# Redesigning a minibinder against an opine dehydrogenase domain-containing protein

Our target was an opine dehydrogenase domain-containing protein.

Target sequence: MPRLNRDVLNTATPRDVAMASMTVLDRLQDFRPEIQIMGAATVFLTLADHLGIPAQEAFTVTKNLINGDDGKRAEFRGIDAYMKGELK

Starting minibinder: SLEELIKKIEKVREKAIKAIKGKDVDKEKLIELLEKKYYETSDEAEPEDQEEIFYYYGKAFKAIRKEAKKQ

Computed backbone of the complex, before any changes:
């Protein structure tokens, strides 16, 4: 039974999504970069399947959340700054 | 001011680390307290300061997790 759709995803806030992202990044920080990106992609694909939303749709909504009309939203710029200063 | 908001986040980090070193803590509760402080300071911050507020939240989060792993 599908539990997610585009309308539900569109209720997500940048702050909540960025917060969840930091939790995942913390758990991935000790892996090699290629494992980090493939691990994150595996989690995404697995969740999309489990929750019943097409992966491309979830990806598109997420990209639109990350990027507002004036460019990347502040919370996600904060993640970028964290990545540069803390994870190098 | 941005400096005052950052200090509020840093104070939560300091208290959390001290509690963890005391070895009688629910570390998930300490993370929840940090998250609550982030939302409070983000609500008070100007739009142009949001990037730096989130950045300092991230530093505090990593420091707390790192200290918790030393147990």

Every structure and binding outcome I describe was predicted by computation, and none was measured.

## Trial 1: Q50N/F54V/K59R

Variant Q50N/F54V/K59R showed a predicted gain in affinity. All three positions lay on the binder's third helix. Q50 had only grazed target A74, whereas N50 hydrogen-bonded to target E75, and R59 added a salt bridge to the lysine's packing on target E86. The smaller V54 kept target E75 and G78 but gave up A18, M19, M22 and I79.

The new polar contacts may have outweighed that lost packing, though we cannot credit any one substitution. This became the parent sequence, the best design so far.

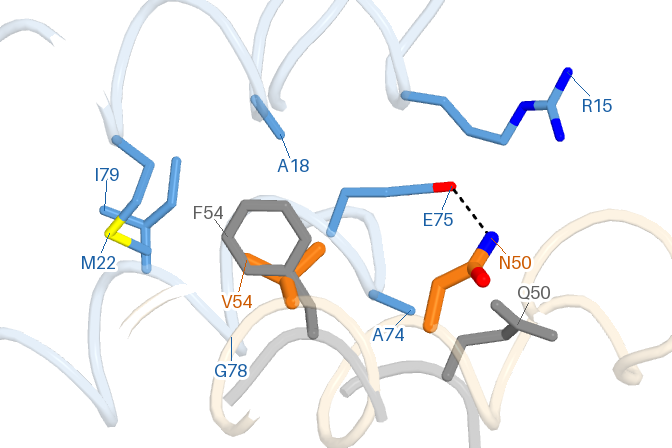
F54V and Q50N near target M22, E75 and G78, with old side chains gray, new ones orange and target residues blue. The close-ups each come from a single predicted structure, whose polar contacts are dashed; some don't hold up in repeat predictions, and the text doesn't count them.

## Trial 2: S42T/N50L

The binder was altered by S42T/N50L, and its predicted grip loosened. On helix 2, position 42 went from hydrogen-bonding with target R15 to simply packing against it. Leucine at 50 still touched target E75, but without the hydrogen bond. A greasy side chain may have suited that acidic neighbour poorly. The parent sequence stayed.

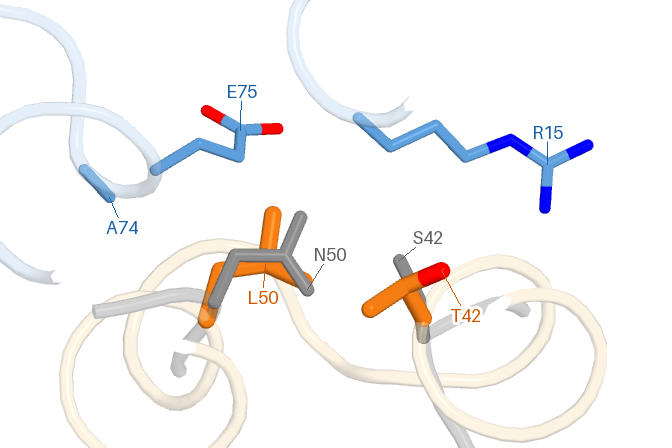
N50L and S42T with target R15, A74 and E75.

## Trial 3: Y39W/E48Y/K69R

Applied to this binder, Y39W/E48Y/K69R was predicted to be severely detrimental. Binder Y39 had packed against target R15, D16 and M19 and hydrogen-bonded to D16, while binder E48 and K69 had hardly reached the target. The variant could not be placed reliably and was dropped. I suspect the loss of the tyrosine, but it was not tested alone.

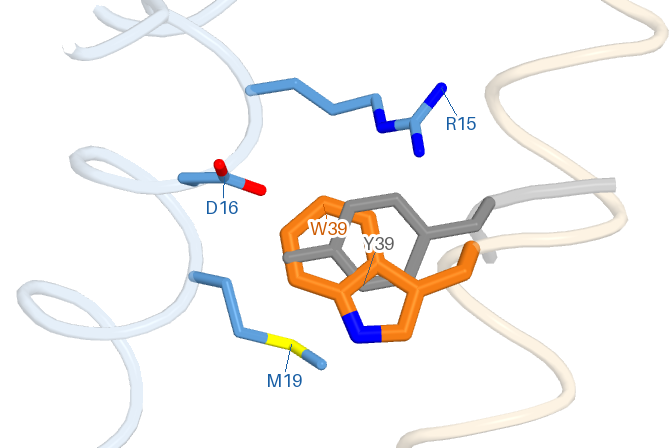
Y39W beside target R15, D16 and M19.

## Trial 4: N50K

With N50K engineered in, the target was expected to find the binder an essentially unchanged partner. Lysine kept the packing on target E75 but lost asparagine's hydrogen bond. Perhaps a positive charge near that glutamate made up the difference. The parent sequence kept N50.

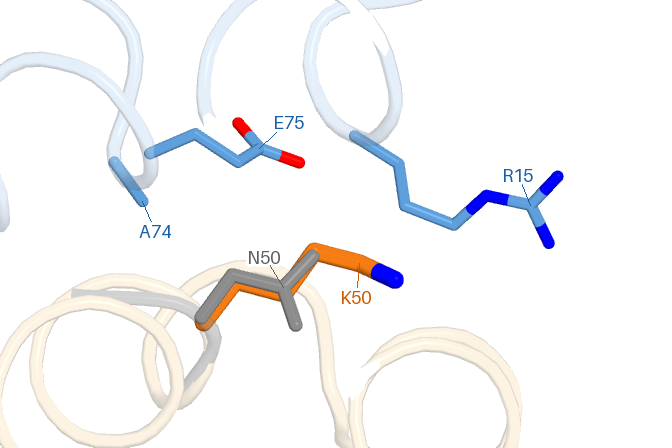
N50K with target R15, A74 and E75.

## Trial 5: E35L/Y55I

The E35L/Y55I variant seemed, in the model, to bind less strongly than the parent sequence. Binder E35 had rested on target M19, and binder Y55 on target A81 and Y82. No dependable complex emerged, so I can only suggest that a branched isoleucine stood in poorly for a broad ring. Neither substitution was kept.

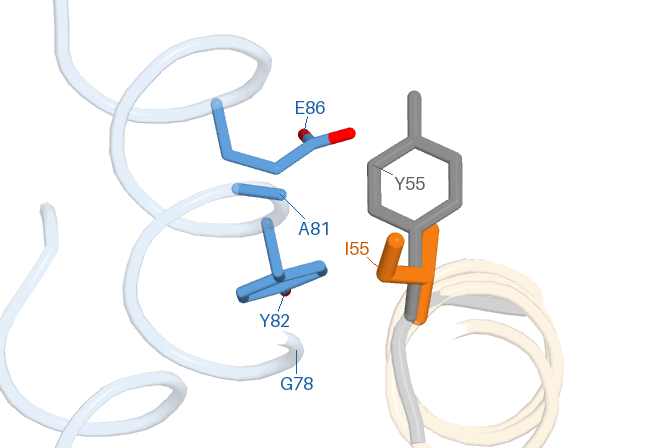
Y55I near target G78, A81, Y82 and E86.

## Trial 6: Y39G/Y55I

For Y39G/Y55I, the computed result was a large loss in affinity. The binder gave up one tyrosine facing target R15, D16 and M19, and another facing target A81 and Y82. Glycine also tends to destabilize helices. Either effect could have mattered, but this discarded variant gave no trustworthy structure to check.

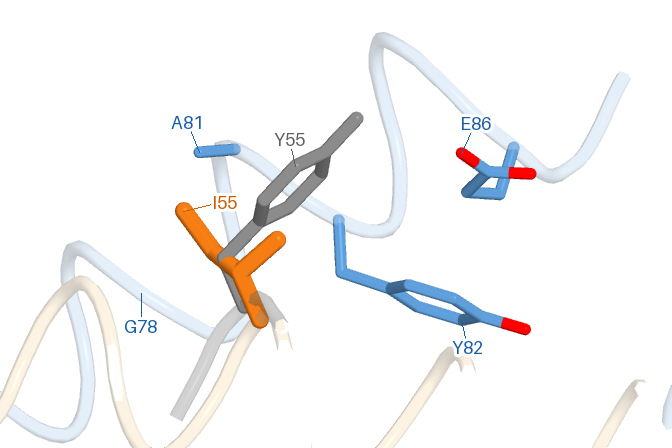
Y55I alongside target A81 and Y82.

## Trial 7: N50L/F61L

Altering the binder by N50L/F61L left its predicted grip about as it was. Position 50 again lost its hydrogen bond to target E75. Further along helix 3, F61 had packed on target D26, and L61 reached target M22 as well. A loss and a gain may have cancelled, and the parent sequence stood.

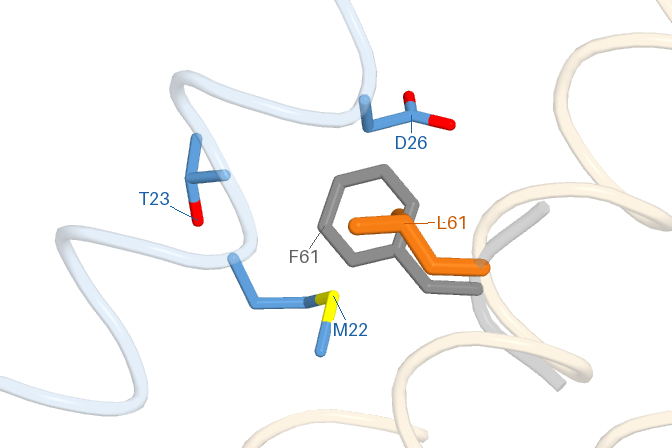
F61L with target M22, T23 and D26.

## Trial 8: F61L

On its own, F61L was predicted to benefit binding. Leucine again kept target D26 and added M22, while binder K62 gained packing on target Q29. The smaller aliphatic side chain probably fitted the methionine better than the ring had. Set this beside trial 7, and you can infer that N50L had masked the benefit there. F61L joined the parent sequence.

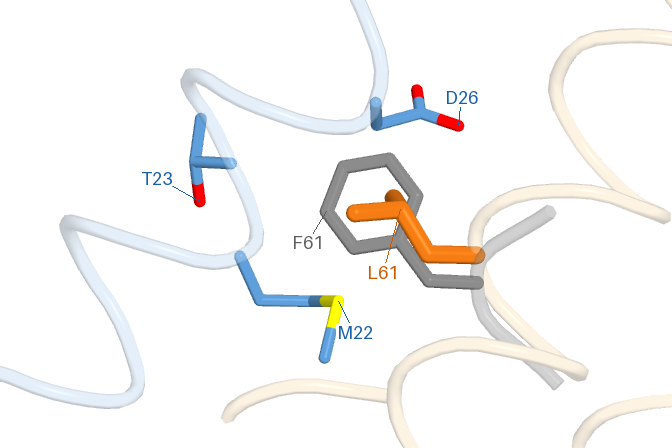
F61L facing target M22, T23 and D26.

## Trial 9: E51W/V54T/R65K

Once E51W/V54T/R65K was built in, the target was expected to find a far looser partner. In the parent sequence, E51 had formed a salt bridge with target R77, and R65 with target D26, while V54 had sat against target E75, G78 and I79.

The substitutions removed a charge, put a hydroxyl into a packing site and exchanged arginine's broad charged group for an amine. Without a reliable complex, we cannot divide the blame. All were dropped.

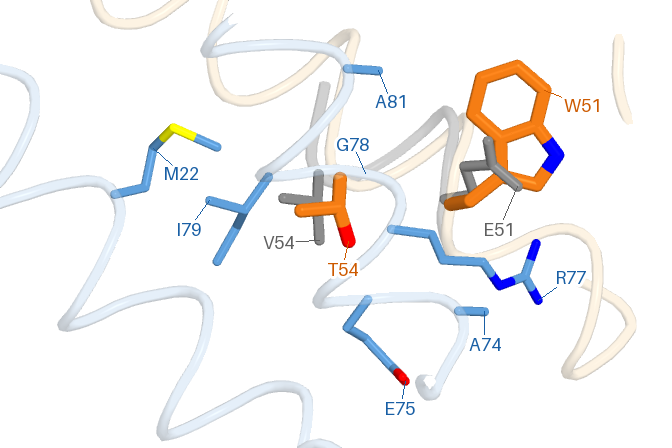
E51W and V54T among target E75, R77, G78 and I79.

## Trial 10: S42T

The S42T variant appeared, by prediction, to bind about as strongly as the parent sequence. Threonine, which shares serine's hydroxyl, this time preserved the hydrogen bond to target R15. Binder Y39 added a backbone hydrogen bond to the same arginine, without evident benefit. Serine stayed.

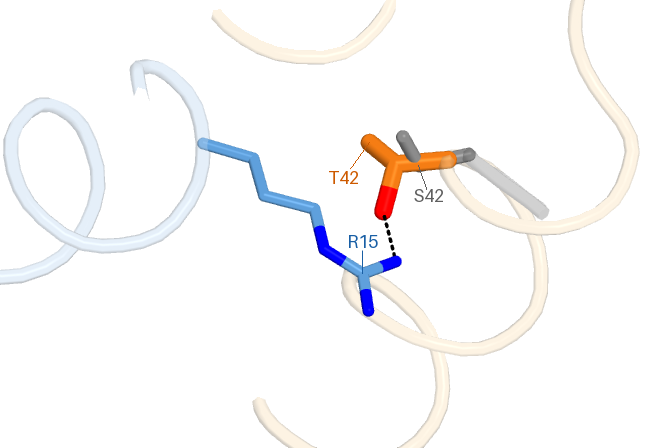
S42T beside target R15.

## Trial 11: K37T/S42T

Modelled against the target, K37T/S42T gave no real change in affinity. Position 37, on helix 2, had no lasting target contact as either residue. Binder T42 and Y39 engaged target R15 as in trial 10, while binder L61 slipped off target M22. The pair was not carried forward.

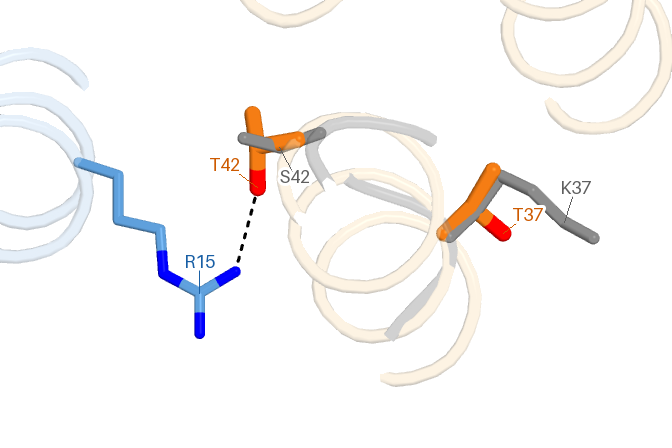
S42T and K37T with target R15.

## Trial 12: Y55G/R59K

When the binder was altered by Y55G/R59K, its computed grip weakened. Glycine merely brushed target G78 and Y82, where tyrosine had covered A81 and Y82. Lysine at 59 still packed on target Y82 and E86 but lost the salt bridge. Both losses plausibly contributed, and the parent sequence was retained.

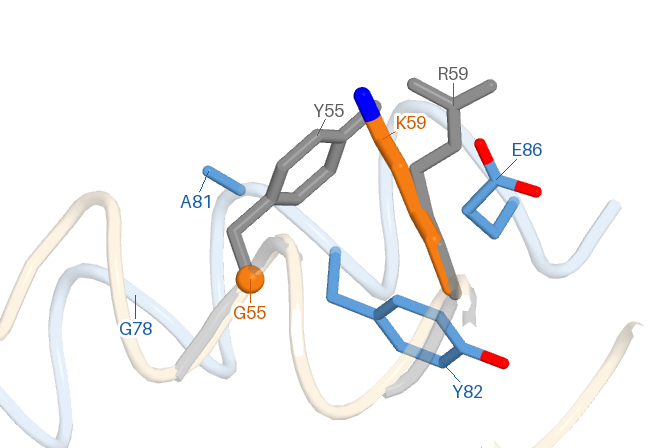
R59K and Y55G near target A81, Y82 and E86.

## Trial 13: K15E/K36A/S42T

Applied together, K15E/K36A/S42T was predicted to help binding. Binder positions 15, on helix 1, and 36, on helix 2, had no persistent target contact before or after. T42 kept the hydrogen bond to target R15, and binder Y39 gained its backbone bond, but we saw those in neutral trials too.

So the contacts did not explain the gain, although altered surface charge or alanine's preference for helices might. All three entered the parent sequence.

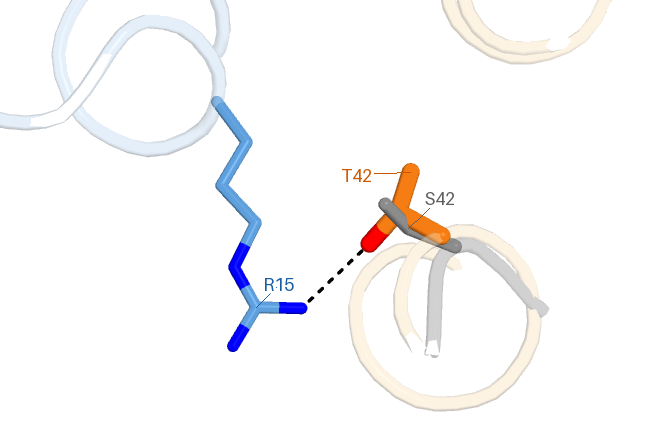
S42T next to target R15.

## Trial 14: Y55S/G58N/K62L

With Y55S/G58N/K62L, the binder was expected to be a much looser partner. Serine removed the ring that had lain on target A81 and Y82. Asparagine added bulk where glycine had skimmed target M22 and Y82, and leucine could not reproduce lysine's hydrogen bond and salt bridge with target E86. These remained possible causes, since the variant's placement was uncertain. It was set aside.

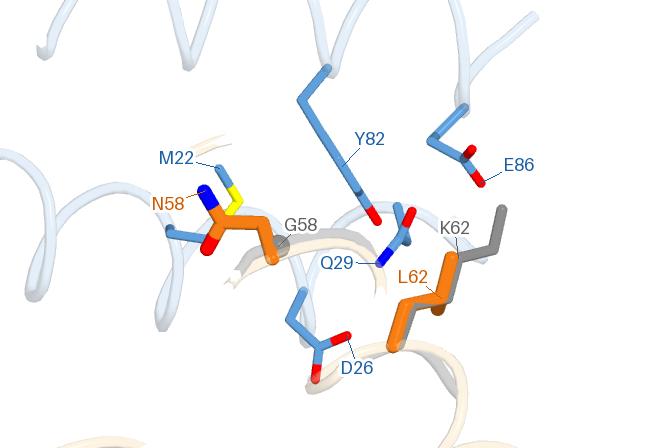
K62L and G58N, laid onto the earlier design's pose, near target M22, Q29, Y82 and E86.

## Trial 15: I20L/K69E

It seemed from the prediction that I20L/K69E bound more strongly than the parent sequence. Position 20, on helix 1, had no stable target contact either way. Binder K69 had lightly touched target D30, and E69 made no steady contact. Binder R65 gained packing on target R27, but that was thin evidence for a cause. Both substitutions were carried forward.

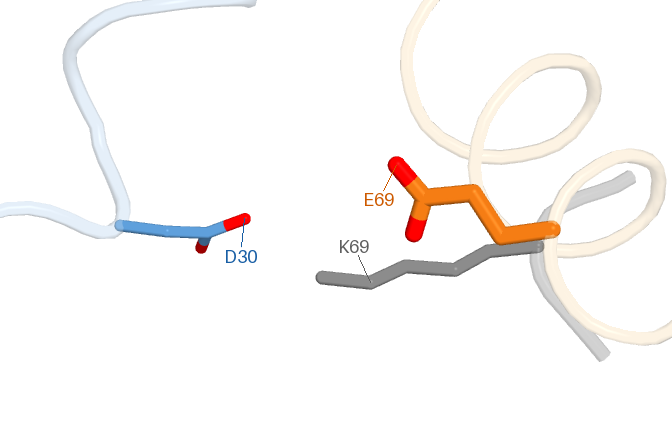
K69E with target D30.

## Trial 16: Y39E/G58Y/R59K

Variant Y39E/G58Y/R59K brought a predicted loss in affinity. Glutamate at 39 lost tyrosine's packing on target D16 and M19 and set a negative charge beside D16, its former hydrogen-bond partner. Binder K59 lost target E86, and binder K62 lost its bonds to it too.

Notice that the new Y58 packed broadly, on target M22, L25, I79 and Y82. Apparently that could not repay the losses, and the variant was dropped.

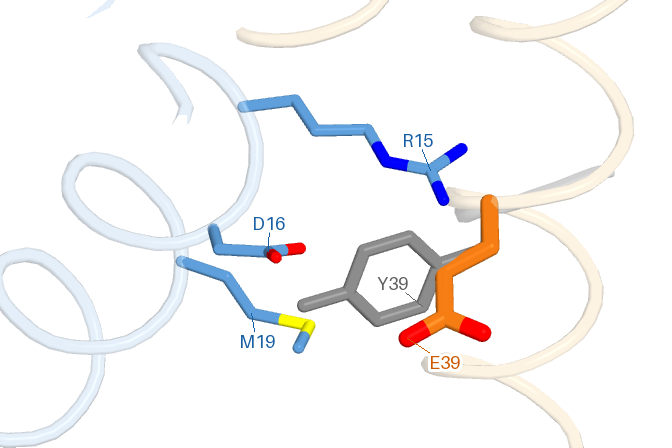
Y39E beside target R15, D16 and M19.

## Trial 17: D43N/R59E/K62R

The binder was changed by D43N/R59E/K62R, and its modelled grip slackened. On helix 2, position 43 traded its salt bridge with target R15 for a hydrogen bond. Binder E59 kept target Y82 but lost E86, and binder R62 left E86 for target Q29 and Y82. Losing these charge pairs was the likely cost. The parent sequence stayed.

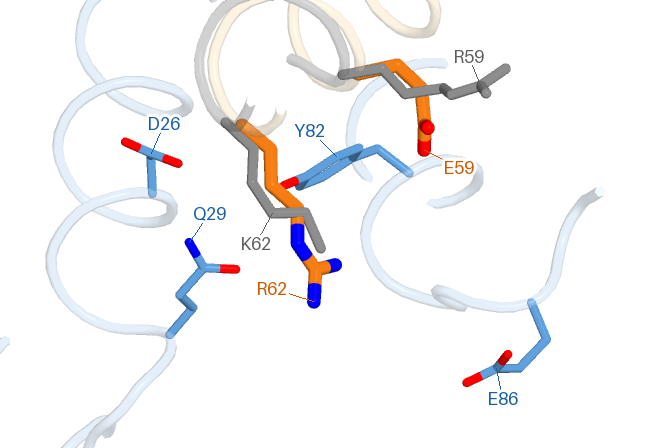
K62R and R59E near target Q29, Y82 and E86.

## Trial 18: K23G/P47E

Applied to this binder, K23G/P47E was predicted to improve binding. Binder position 23 lay in a loop and held no target contact as either residue. P47 had grazed target A74, whereas E47 sat near the like charge of target E75, so the contacts offered no explanation. Glycine may have eased the loop, or replacing proline may have adjusted helix 3. Both were kept.

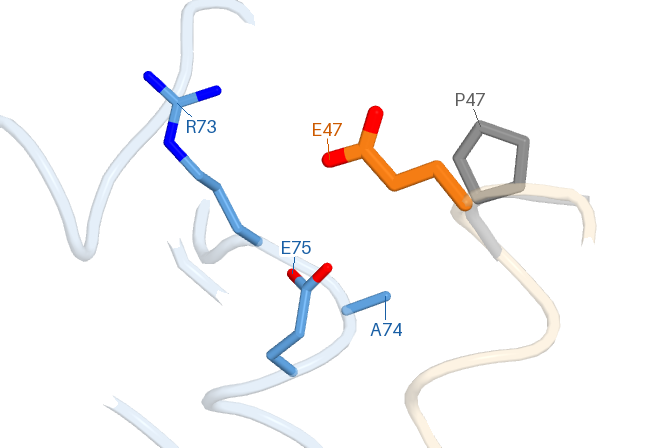
P47E near target R73, A74 and E75.

## What this target wants from a binder

The best design came from trial 18 and was predicted to bind far better than the start. It carried K15E/I20L/K23G/K36A/S42T/P47E/Q50N/F54V/K59R/F61L/K69E.

Final sequence: SLEELIKKIEKVREEAIKALKGGDVDKEKLIELLEAKYYETTDEAEEEDNEEIVYYYGRALKAIRKEAEKQ

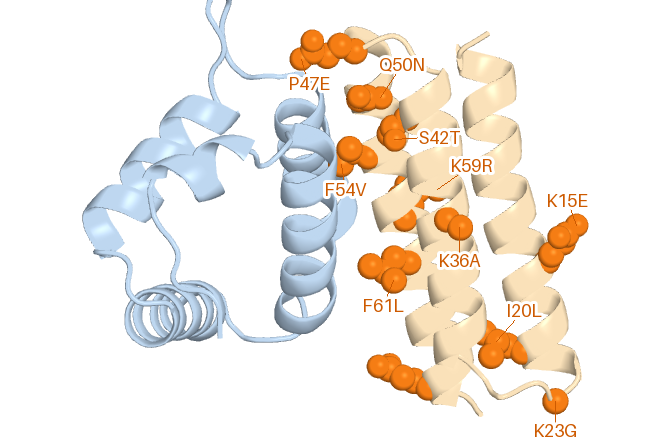
The whole final complex, with the target pale blue, the binder pale orange and side chains that differ from the start as orange spheres.

So what should you take away? The predictions favored tyrosines over the target's helices: binder Y38, Y39 and Y57 around target M19, and binder Y55 on target A81 and Y82. They preferred leucine to phenylalanine at binder position 61, beside target M22, and accepted a compact valine at 54.

Around that packing, they favored complementary charges: binder D43 with target R15, binder E51 with target R77, binder R59 and K62 with target E86, and binder R65 and K66 toward target D26 and D30. In the binder, asparagine or lysine served better than leucine at 50, and either serine or threonine suited 42.

They argued against replacing binder Y39 or Y55, or breaking the salt bridges to target E86. Every such variant fared worse, although each carried other substitutions too. And they rewarded several combinations at or beyond the edge of the interface, so look past the contacting residues as well.